A binder for this site on anthranilate 1,2-dioxygenase from Pseudomonadota must cover an uneven patch of leucine, proline, phenylalanine and methionine while accommodating the charged and polar groups around it. The binder here is a nanobody. All structures and outcomes are computed, and no affinity is measured.

Target sequence: MISIENRNAVTDLLAAATLRLDEDELESWVECFEETAVYRILSRENVARGLPLPLFQCDNKNMLRDRVLSLRKANVTNPHRDCHVAGLPALEAEADGTISVTSSYALYQTDPDGVGRLFSVGRYRDRIRIAGSAAKFIERVVIVDMFSIPTMLSTPI

Starting nanobody: EVQLVESGGGLVQPGGSLRLSCAASDYLSRFLTLGWYRQAPGKGREFVAAIAWDGYPAYADSVKGRFTISRDNSKNTVYLQMNSLRAEDTAVYYCAAIKNSYTLKTYWGQGTQVTVSS

Computed backbone of the complex, before any changes:
């Protein structure tokens, strides 16, 4: 089973990832990932069919950095405030010492007029490595059930 | 409903190039992602490449460095440039797209044949 120390490291990582997005700390959010980590967004329907055409994919951390730079240019024109609400994670130890994590999420966005709307609902499927006391994603897959019509450059989920 | 029409397939020698086109019946801005799958005889469909709504591409490992996906919003067309073609690239290539809607439904084209042989 997973030790209490490793559980705490995982839950601290999950909390940091969503809080950094909510606080517009996108550069720090990227640091939640290992250099070769994959981030992708898939639809629930396509995952169920075994044909997961990605809605979005970064194959490594440098691509995530590039994405953040692009968002910084666009966010001057499309401001919003994010709020993630995540469910309790389900953790499973893998034979190679990594941890698989599944959790539900709801993401609200509030526009400058103070109007909040549900932007996305789904789940995270994560693969996490713990080195010493630090946990990092080696993979984060966002499986969306619902996705509002976004601007051309939406923030990470 | 959305229609996707592929073109540009054909017969080519190993090492050659082809460019596939996928014309959409709607503005490309209305799709979250567009991409390509392929299916060789007797095999299942396999992912080839996708391009996200912001232009960011993704590729299957087997085609990285040889294939390039791109989009032209003014022509409502997505392209797949295929270079350094190999016999194993022989397949029917299908355009696929996910419309920007709450159902995230995937639309498929009818396919275009690519044959790589001497």
């Amino acid at each position: 089973m997973i030790s209490i120390e490793n559980r705490n490291a995982v839950t601290d990582l999950l909390a940091a990832a969503t809080l950094r997005l909510d606080e517009d700390e996108l550069e720090s959010w990227v640091e939640c990932f290992e250099e070769t980590a994959v981030y992708r967004i898939l639809s629930r329907e396509n995952v169920a069919r075994g044909l997961p055409l990605p809605l979005f994919q970064c194959d490594n951390k440098n691509m995530l950095r590039d994405r953040v730079l692009s968002l910084r240019k666009a966010n001057v024109t499309n401001p919003h405030r994010d709020c993630h609400v995540a469910g309790l994670p389900a953790l499973e130890a893998e034979a190679d010492g990594t941890i698989s994590v599944t959790s539900s999420y709801a993401l609200y966005q509030t526009d400058p007029d103070g109007v909040g709307r549900l932007f996305s609902v789904g789940r995270y499927r994560d693969r996490i490595r713990i080195a010493g006391s630090a946990a990092k994603f080696i993979e984060r897959v966002v499986i969306v059930d619902m996705f509002s019509i976004p601007t051309m450059l939406s923030t990470p989920i | 409903e959305v229609q996707l029409v592929e073109s540009g397939g054909g017969l080519v020698q190993p090492g050659g190039s082809l460019r596939l086109s996928c014309a959409a019946s709607d503005y490309l801005s209305r799709f979250l992602t567009l991409g390509w799958y392929r299916q060789a005889p007797g095999k299942g469909r396999e992912f080839v490449a996708a391009i996200a709504w912001d232009g960011y591409p993704a590729y299957a490992d087997s085609v990285k460095g040889r294939f390039t996906i791109s989009r032209d919003n003014s022509k409502n067309t997505v392209y797949l440039q295929m270079n350094s073609l190999r016999a194993e690239d022989t397949a029917v290539y299908y355009c696929a797209a996910i419309k920007n809607s709450y159902t995230l439904k995937t639309y498929w084209g009818q396919g275009t044949q690519v044959t790589v042989s001497s």

Numbering is sequential along each chain, without an antibody scheme. Residues belong to the nanobody unless marked as the target's. Each variant is made from, and compared with, the running best, initially the starting nanobody.

The first variant is p.Leu32Val + p.Tyr56Leu + p.Ala58Ser + p.Ser101Ala. Leu32 in CDR1 lies against target Leu55 and Phe147. In CDR2, Tyr56 meets target Phe56, Cys58 and Met63, and Ala58 meets target Gln57, while Ser101 in CDR3 has no regular partner. The variant scores below the start. No reliable binding mode emerges, so the responsible mutation is unknown.

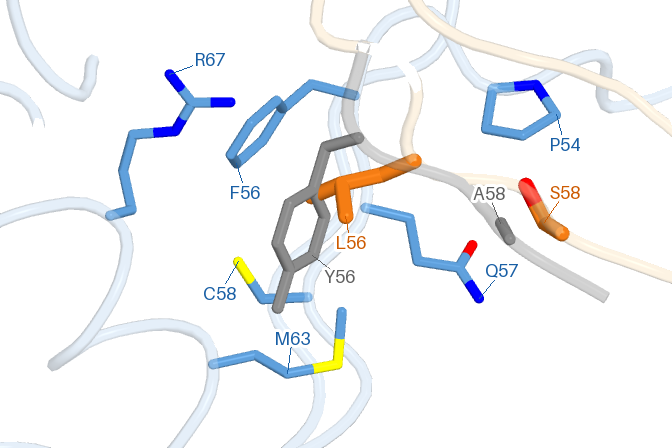
The p.Tyr56Leu and p.Ala58Ser sites near target Phe56, Gln57 and Met63, with old side chains gray, new ones orange and target residues blue. Only one of the repeated predictions is pictured each time, with dashes for its possible hydrogen bonds; some don't hold up in repeat predictions, and the text doesn't count them.

In p.Tyr56Phe + p.Ile98Lys, the same tyrosine changes along with a CDR3 isoleucine resting on target Leu53 and Leu55. Predicted affinity falls, and the placement is again uncertain. A charge between two leucines is a plausible cost, though the missing hydroxyl may also matter.

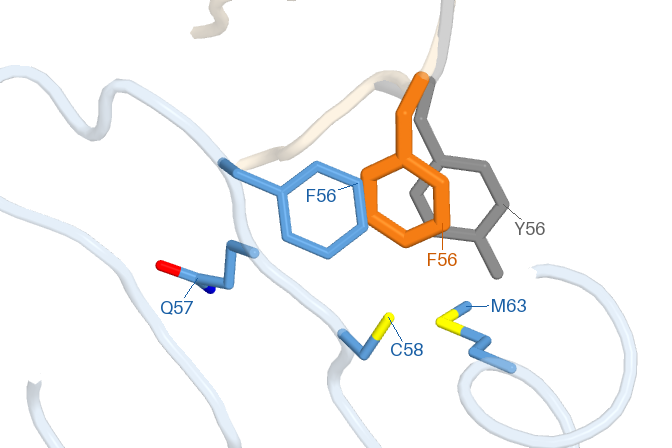
The p.Tyr56Phe mutation, overlaid on the earlier pose, near target Phe56, Cys58 and Met63.

The mutation p.Asp54Ile replaces a CDR2 aspartate that forms a salt bridge with target Arg67 and touches target Leu153. It is predicted to be tolerated, with no clear change, and the running best stands. Isoleucine touches both partners, suggesting that nonpolar contact can substitute for this salt bridge.

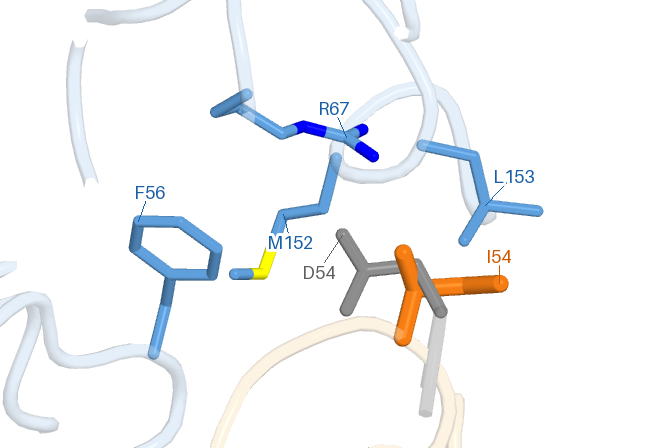
The p.Asp54Ile mutation beside target Arg67 and Leu153.

Next, p.Leu34Met + p.Ala52Gln alters a CDR1 leucine with no consistent contact and a CDR2 alanine against target Phe56. The modelled interface improves, making this the running best. Gln52 contacts target Leu55 and Phe56 and hydrogen-bonds to target Arg67 and the backbone of target Gln57, whereas Met34 only grazes target Leu53. The amide's reach probably helps, although neither mutation is tested alone.

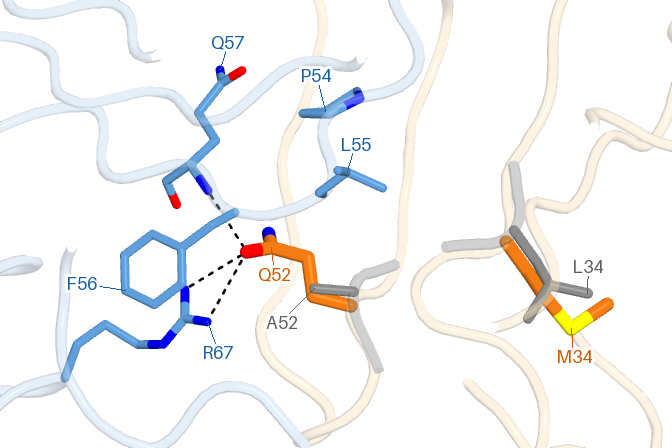
The p.Ala52Gln and p.Leu34Met sites with target Leu55, Phe56, Gln57 and Arg67.

The variant p.Ser29Gln + p.Thr33Met + p.Trp53Gly + p.Tyr102Lys spans all three CDRs. Ser29 brushes target Met152, and Thr33 covers target Leu53 to Leu55, hydrogen-bonding to the backbone of target Pro54. Trp53 touches target Met152 and Leu153, and Tyr102 touches target Phe147 and Ser148. The combination is predicted to be damaging. Met33 keeps the packing without the hydrogen bond, and the other three make no lasting contact. These losses may add up.

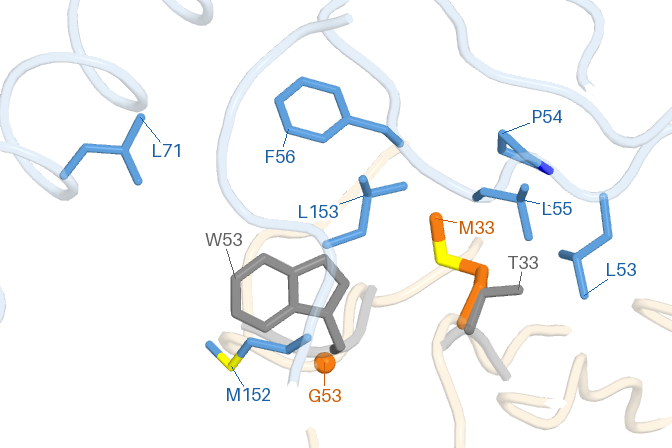
The p.Thr33Met and p.Trp53Gly sites with target Pro54, Met152 and Leu153.

With p.Ala58Arg, only the alanine beside target Gln57 changes. Predicted affinity rises sharply, and this becomes the running best. Arg58 keeps that contact and forms a salt bridge with target Asp59. The long cationic side chain likely explains the gain, which comes despite Thr33 losing its backbone hydrogen bond.

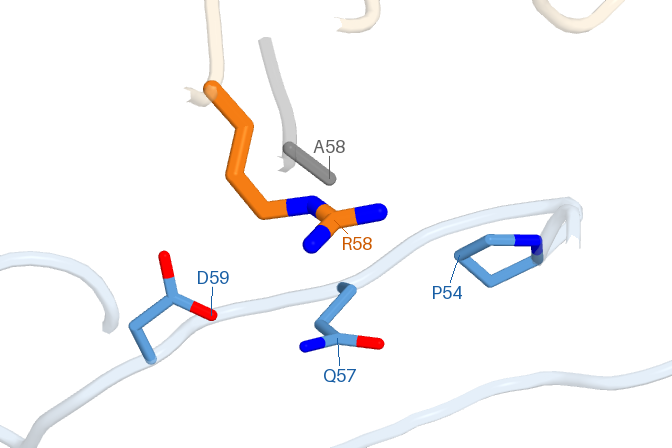
The p.Ala58Arg mutation with target Gln57 and Asp59.

In p.Thr33Arg + p.Ala96Lys + p.Leu104Glu + p.Lys105Thr, Thr33 starts against target Leu53 and Leu55, and Leu104 in CDR3 against target Ser43 and Phe147. Ala96 and Lys105 lightly touch target Leu53 and Glu45, respectively. The variant scores far below the running best and cannot be placed with confidence. Three new charges facing mostly nonpolar surface may be too costly to bury.

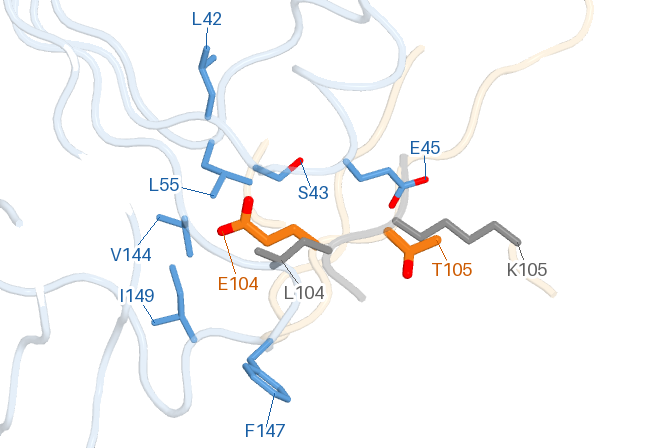
The p.Leu104Glu and p.Lys105Thr mutations, overlaid on the earlier pose, near target Ser43, Glu45 and Phe147.

The next variant is p.Tyr56Arg + p.Arg58Lys + p.Ser101Tyr + p.Leu104Ile. Tyr56 now touches target Met63, Asp66 and Arg67, hydrogen-bonding to the aspartate, and Arg58 pairs with target Asp59. Ser101 skims target Phe147, and Leu104 meets target Ser43 and Phe147. Predicted affinity decreases steeply. With no dependable pose, repulsion between Arg56 and target Arg67, or poorer ion pairing by Lys58, remains conjecture.

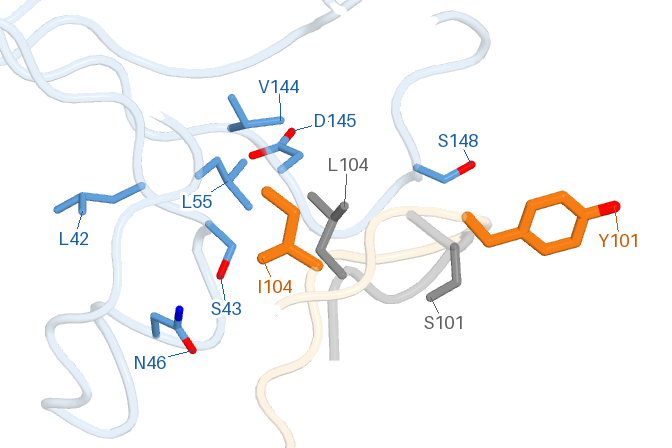
The p.Leu104Ile and p.Ser101Tyr mutations, overlaid on the earlier pose, near target Ser43, Val144 and Ser148.

The set p.Thr33Asn + p.Asp54Val + p.Tyr56Ser + p.Ser101Asp changes the threonine on target Leu53 and Leu55, the aspartate paired with target Arg67, the tyrosine bonded to target Asp66 and the serine near target Phe147. It is predicted to be advantageous and becomes the running best. Asn33 restores the hydrogen bond to the backbone of target Pro54, and Val54 meets target Phe56 and Arg67. Ser56 retains only target Met63, and Asp101 stays peripheral. The restored bond and a less bulky CDR2 may both contribute.

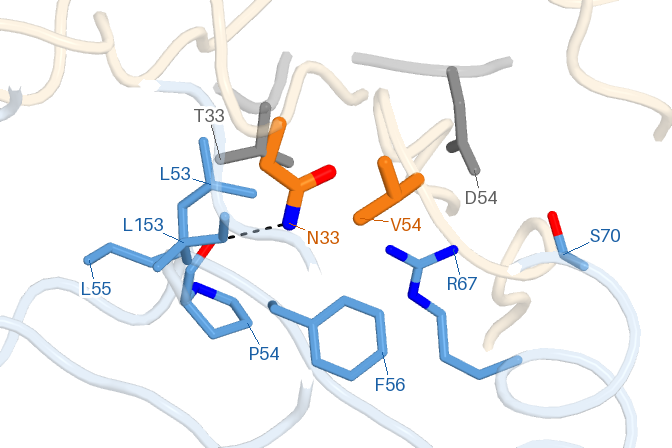
The p.Thr33Asn and p.Asp54Val sites with target Pro54, Phe56 and Arg67.

The mutation p.Pro57Thr affects a CDR2 proline in marginal contact with target Met63. Predicted affinity is essentially unchanged, and proline is kept. Threonine is equally marginal, suggesting that this side chain contributes little.

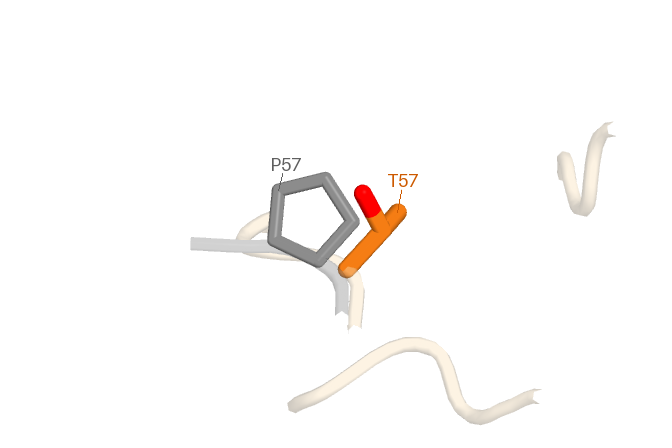
The p.Pro57Thr site, with no target residue near enough to draw.

In p.Asn33Asp + p.Thr106Val, both original residues make hydrogen bonds: Asn33 to the backbone of target Pro54, and Thr106 in CDR3 to target Asn46. The modelled interface deteriorates. Both bonds disappear, as does that from framework Tyr37 to the backbone of target Leu53. Val106 reaches target Leu51 and Leu53, and CDR2 gains hydrogen bonds, apparently without compensating. Aspartate, unlike asparagine, normally cannot donate to a backbone carbonyl.

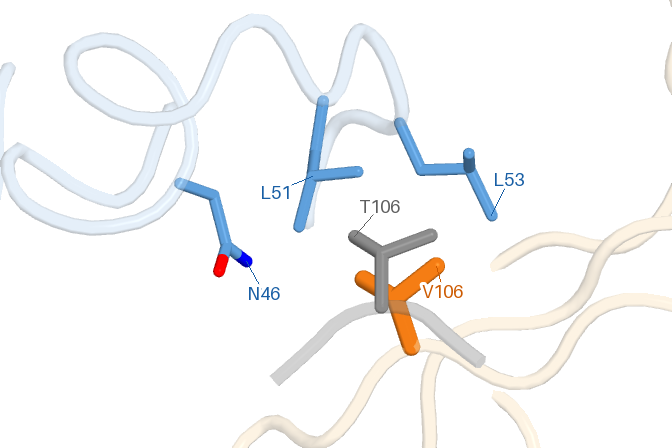
The p.Thr106Val mutation with target Asn46, Leu51 and Leu53.

The variant p.Gln52Val + p.Val54Trp + p.Gly55Glu + p.Asp101Ser centres on CDR2. Gln52 touches target Phe56 and bonds to the backbone of target Gln57. Val54 and, faintly, Gly55 meet target Phe56 and Arg67, while Asp101 skims target Phe147. This is predicted to be severely damaging, and no credible pose results. Removing the amide and crowding the loop are possible causes.

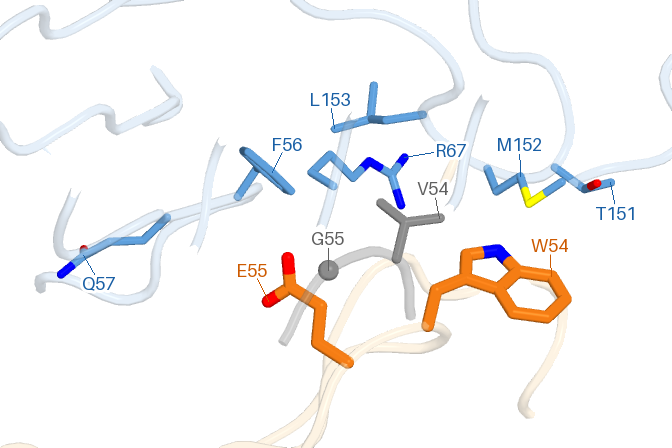
The p.Val54Trp and p.Gly55Glu sites with target Phe56, Arg67 and Leu153.

With p.Ser56Phe + p.Arg58Tyr + p.Ile98Trp + p.Asp101Val, the residues replaced lie, in order, by target Met63, target Gln57 and Asp59, target Leu53 and Leu55, and target Phe147. Predicted affinity falls markedly, leaving the complex poorly defined. Tyrosine cannot form the salt bridge, and three new aromatic side chains may not fit.

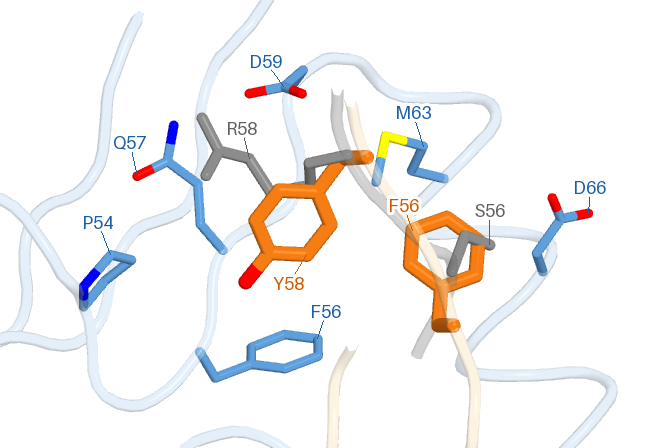
The p.Arg58Tyr and p.Ser56Phe mutations, overlaid on the earlier pose, near target Gln57, Asp59 and Met63.

The pair p.Trp53Leu + p.Tyr102Pro removes the aromatics touching target Met152 and Phe147, respectively. It scores level with the running best and is not carried forward. Leu53 of the nanobody has no persistent partner, but Pro102 still meets target Phe147, so neither aromatic ring seems essential.

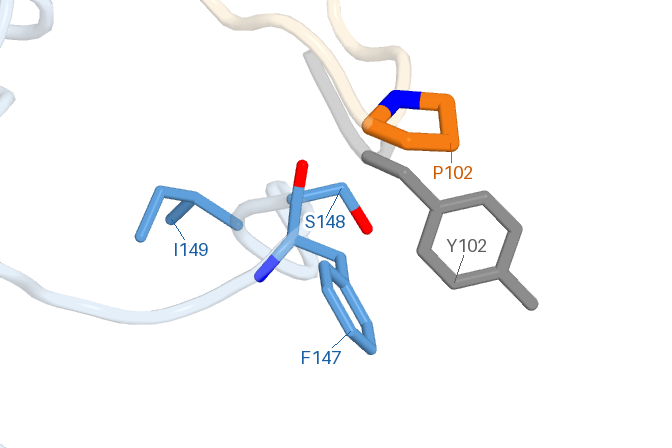
The p.Tyr102Pro mutation with target Phe147, Ser148 and Ile149.

In p.Asn33Phe + p.Gly55Asp + p.Asp101Tyr + p.Tyr102Arg, Asn33 initially bonds to the backbone of target Pro54, and Gly55 grazes target Phe56 and Arg67. Tyr102 and, slightly, Asp101 touch target Phe147. The modelled interface deteriorates greatly. Phe33 covers target Leu53 to Leu55, but the backbone bonds from positions 33 and 37 vanish, and the other three new residues lack stable contacts. Added nonpolar coverage seemingly cannot offset these losses.

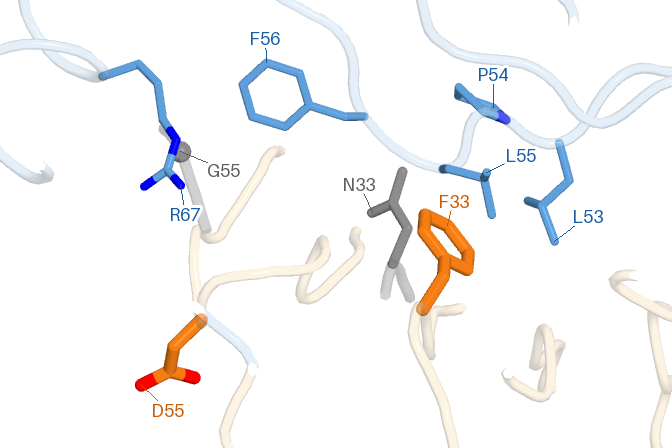
The p.Asn33Phe and p.Gly55Asp sites with target Leu53, Pro54, Phe56 and Arg67.

The best design overall carries p.Thr33Asn + p.Leu34Met + p.Ala52Gln + p.Asp54Val + p.Tyr56Ser + p.Ala58Arg + p.Ser101Asp. It scores far above the start, with a confidently predicted interface.

Final nanobody: EVQLVESGGGLVQPGGSLRLSCAASDYLSRFLNMGWYRQAPGKGREFVAAIQWVGSPRYADSVKGRFTISRDNSKNTVYLQMNSLRAEDTAVYYCAAIKNDYTLKTYWGQGTQVTVSS

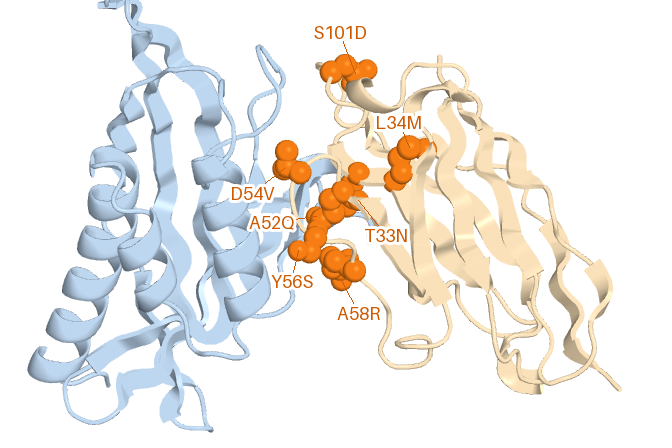
The final complex, with the target pale blue, the nanobody pale orange and mutated side chains as orange spheres.

The predictions most clearly favor arginine at position 58, paired with target Asp59. They also favor hydrogen bonds to the target's backbone, from Tyr37 to target Leu53, Asn33 to target Pro54 and Gln52 to target Gln57, with Thr106 engaging target Asn46. Aliphatic side chains at 32, 98 and 104 cover target Leu55 and its neighbours. A branched aliphatic residue suits 54, serine suffices at 56, and 53, 57 and 102 allow some substitution.

The features to avoid are inferred from combined mutations, so they are less certain. They are new charges against the target's leucines and Phe147, bulky or charged residues at 33, acidic replacements for Gly55, and the exchange of hydrogen-bonding groups at 33, 52 and 106 for nonpolar ones.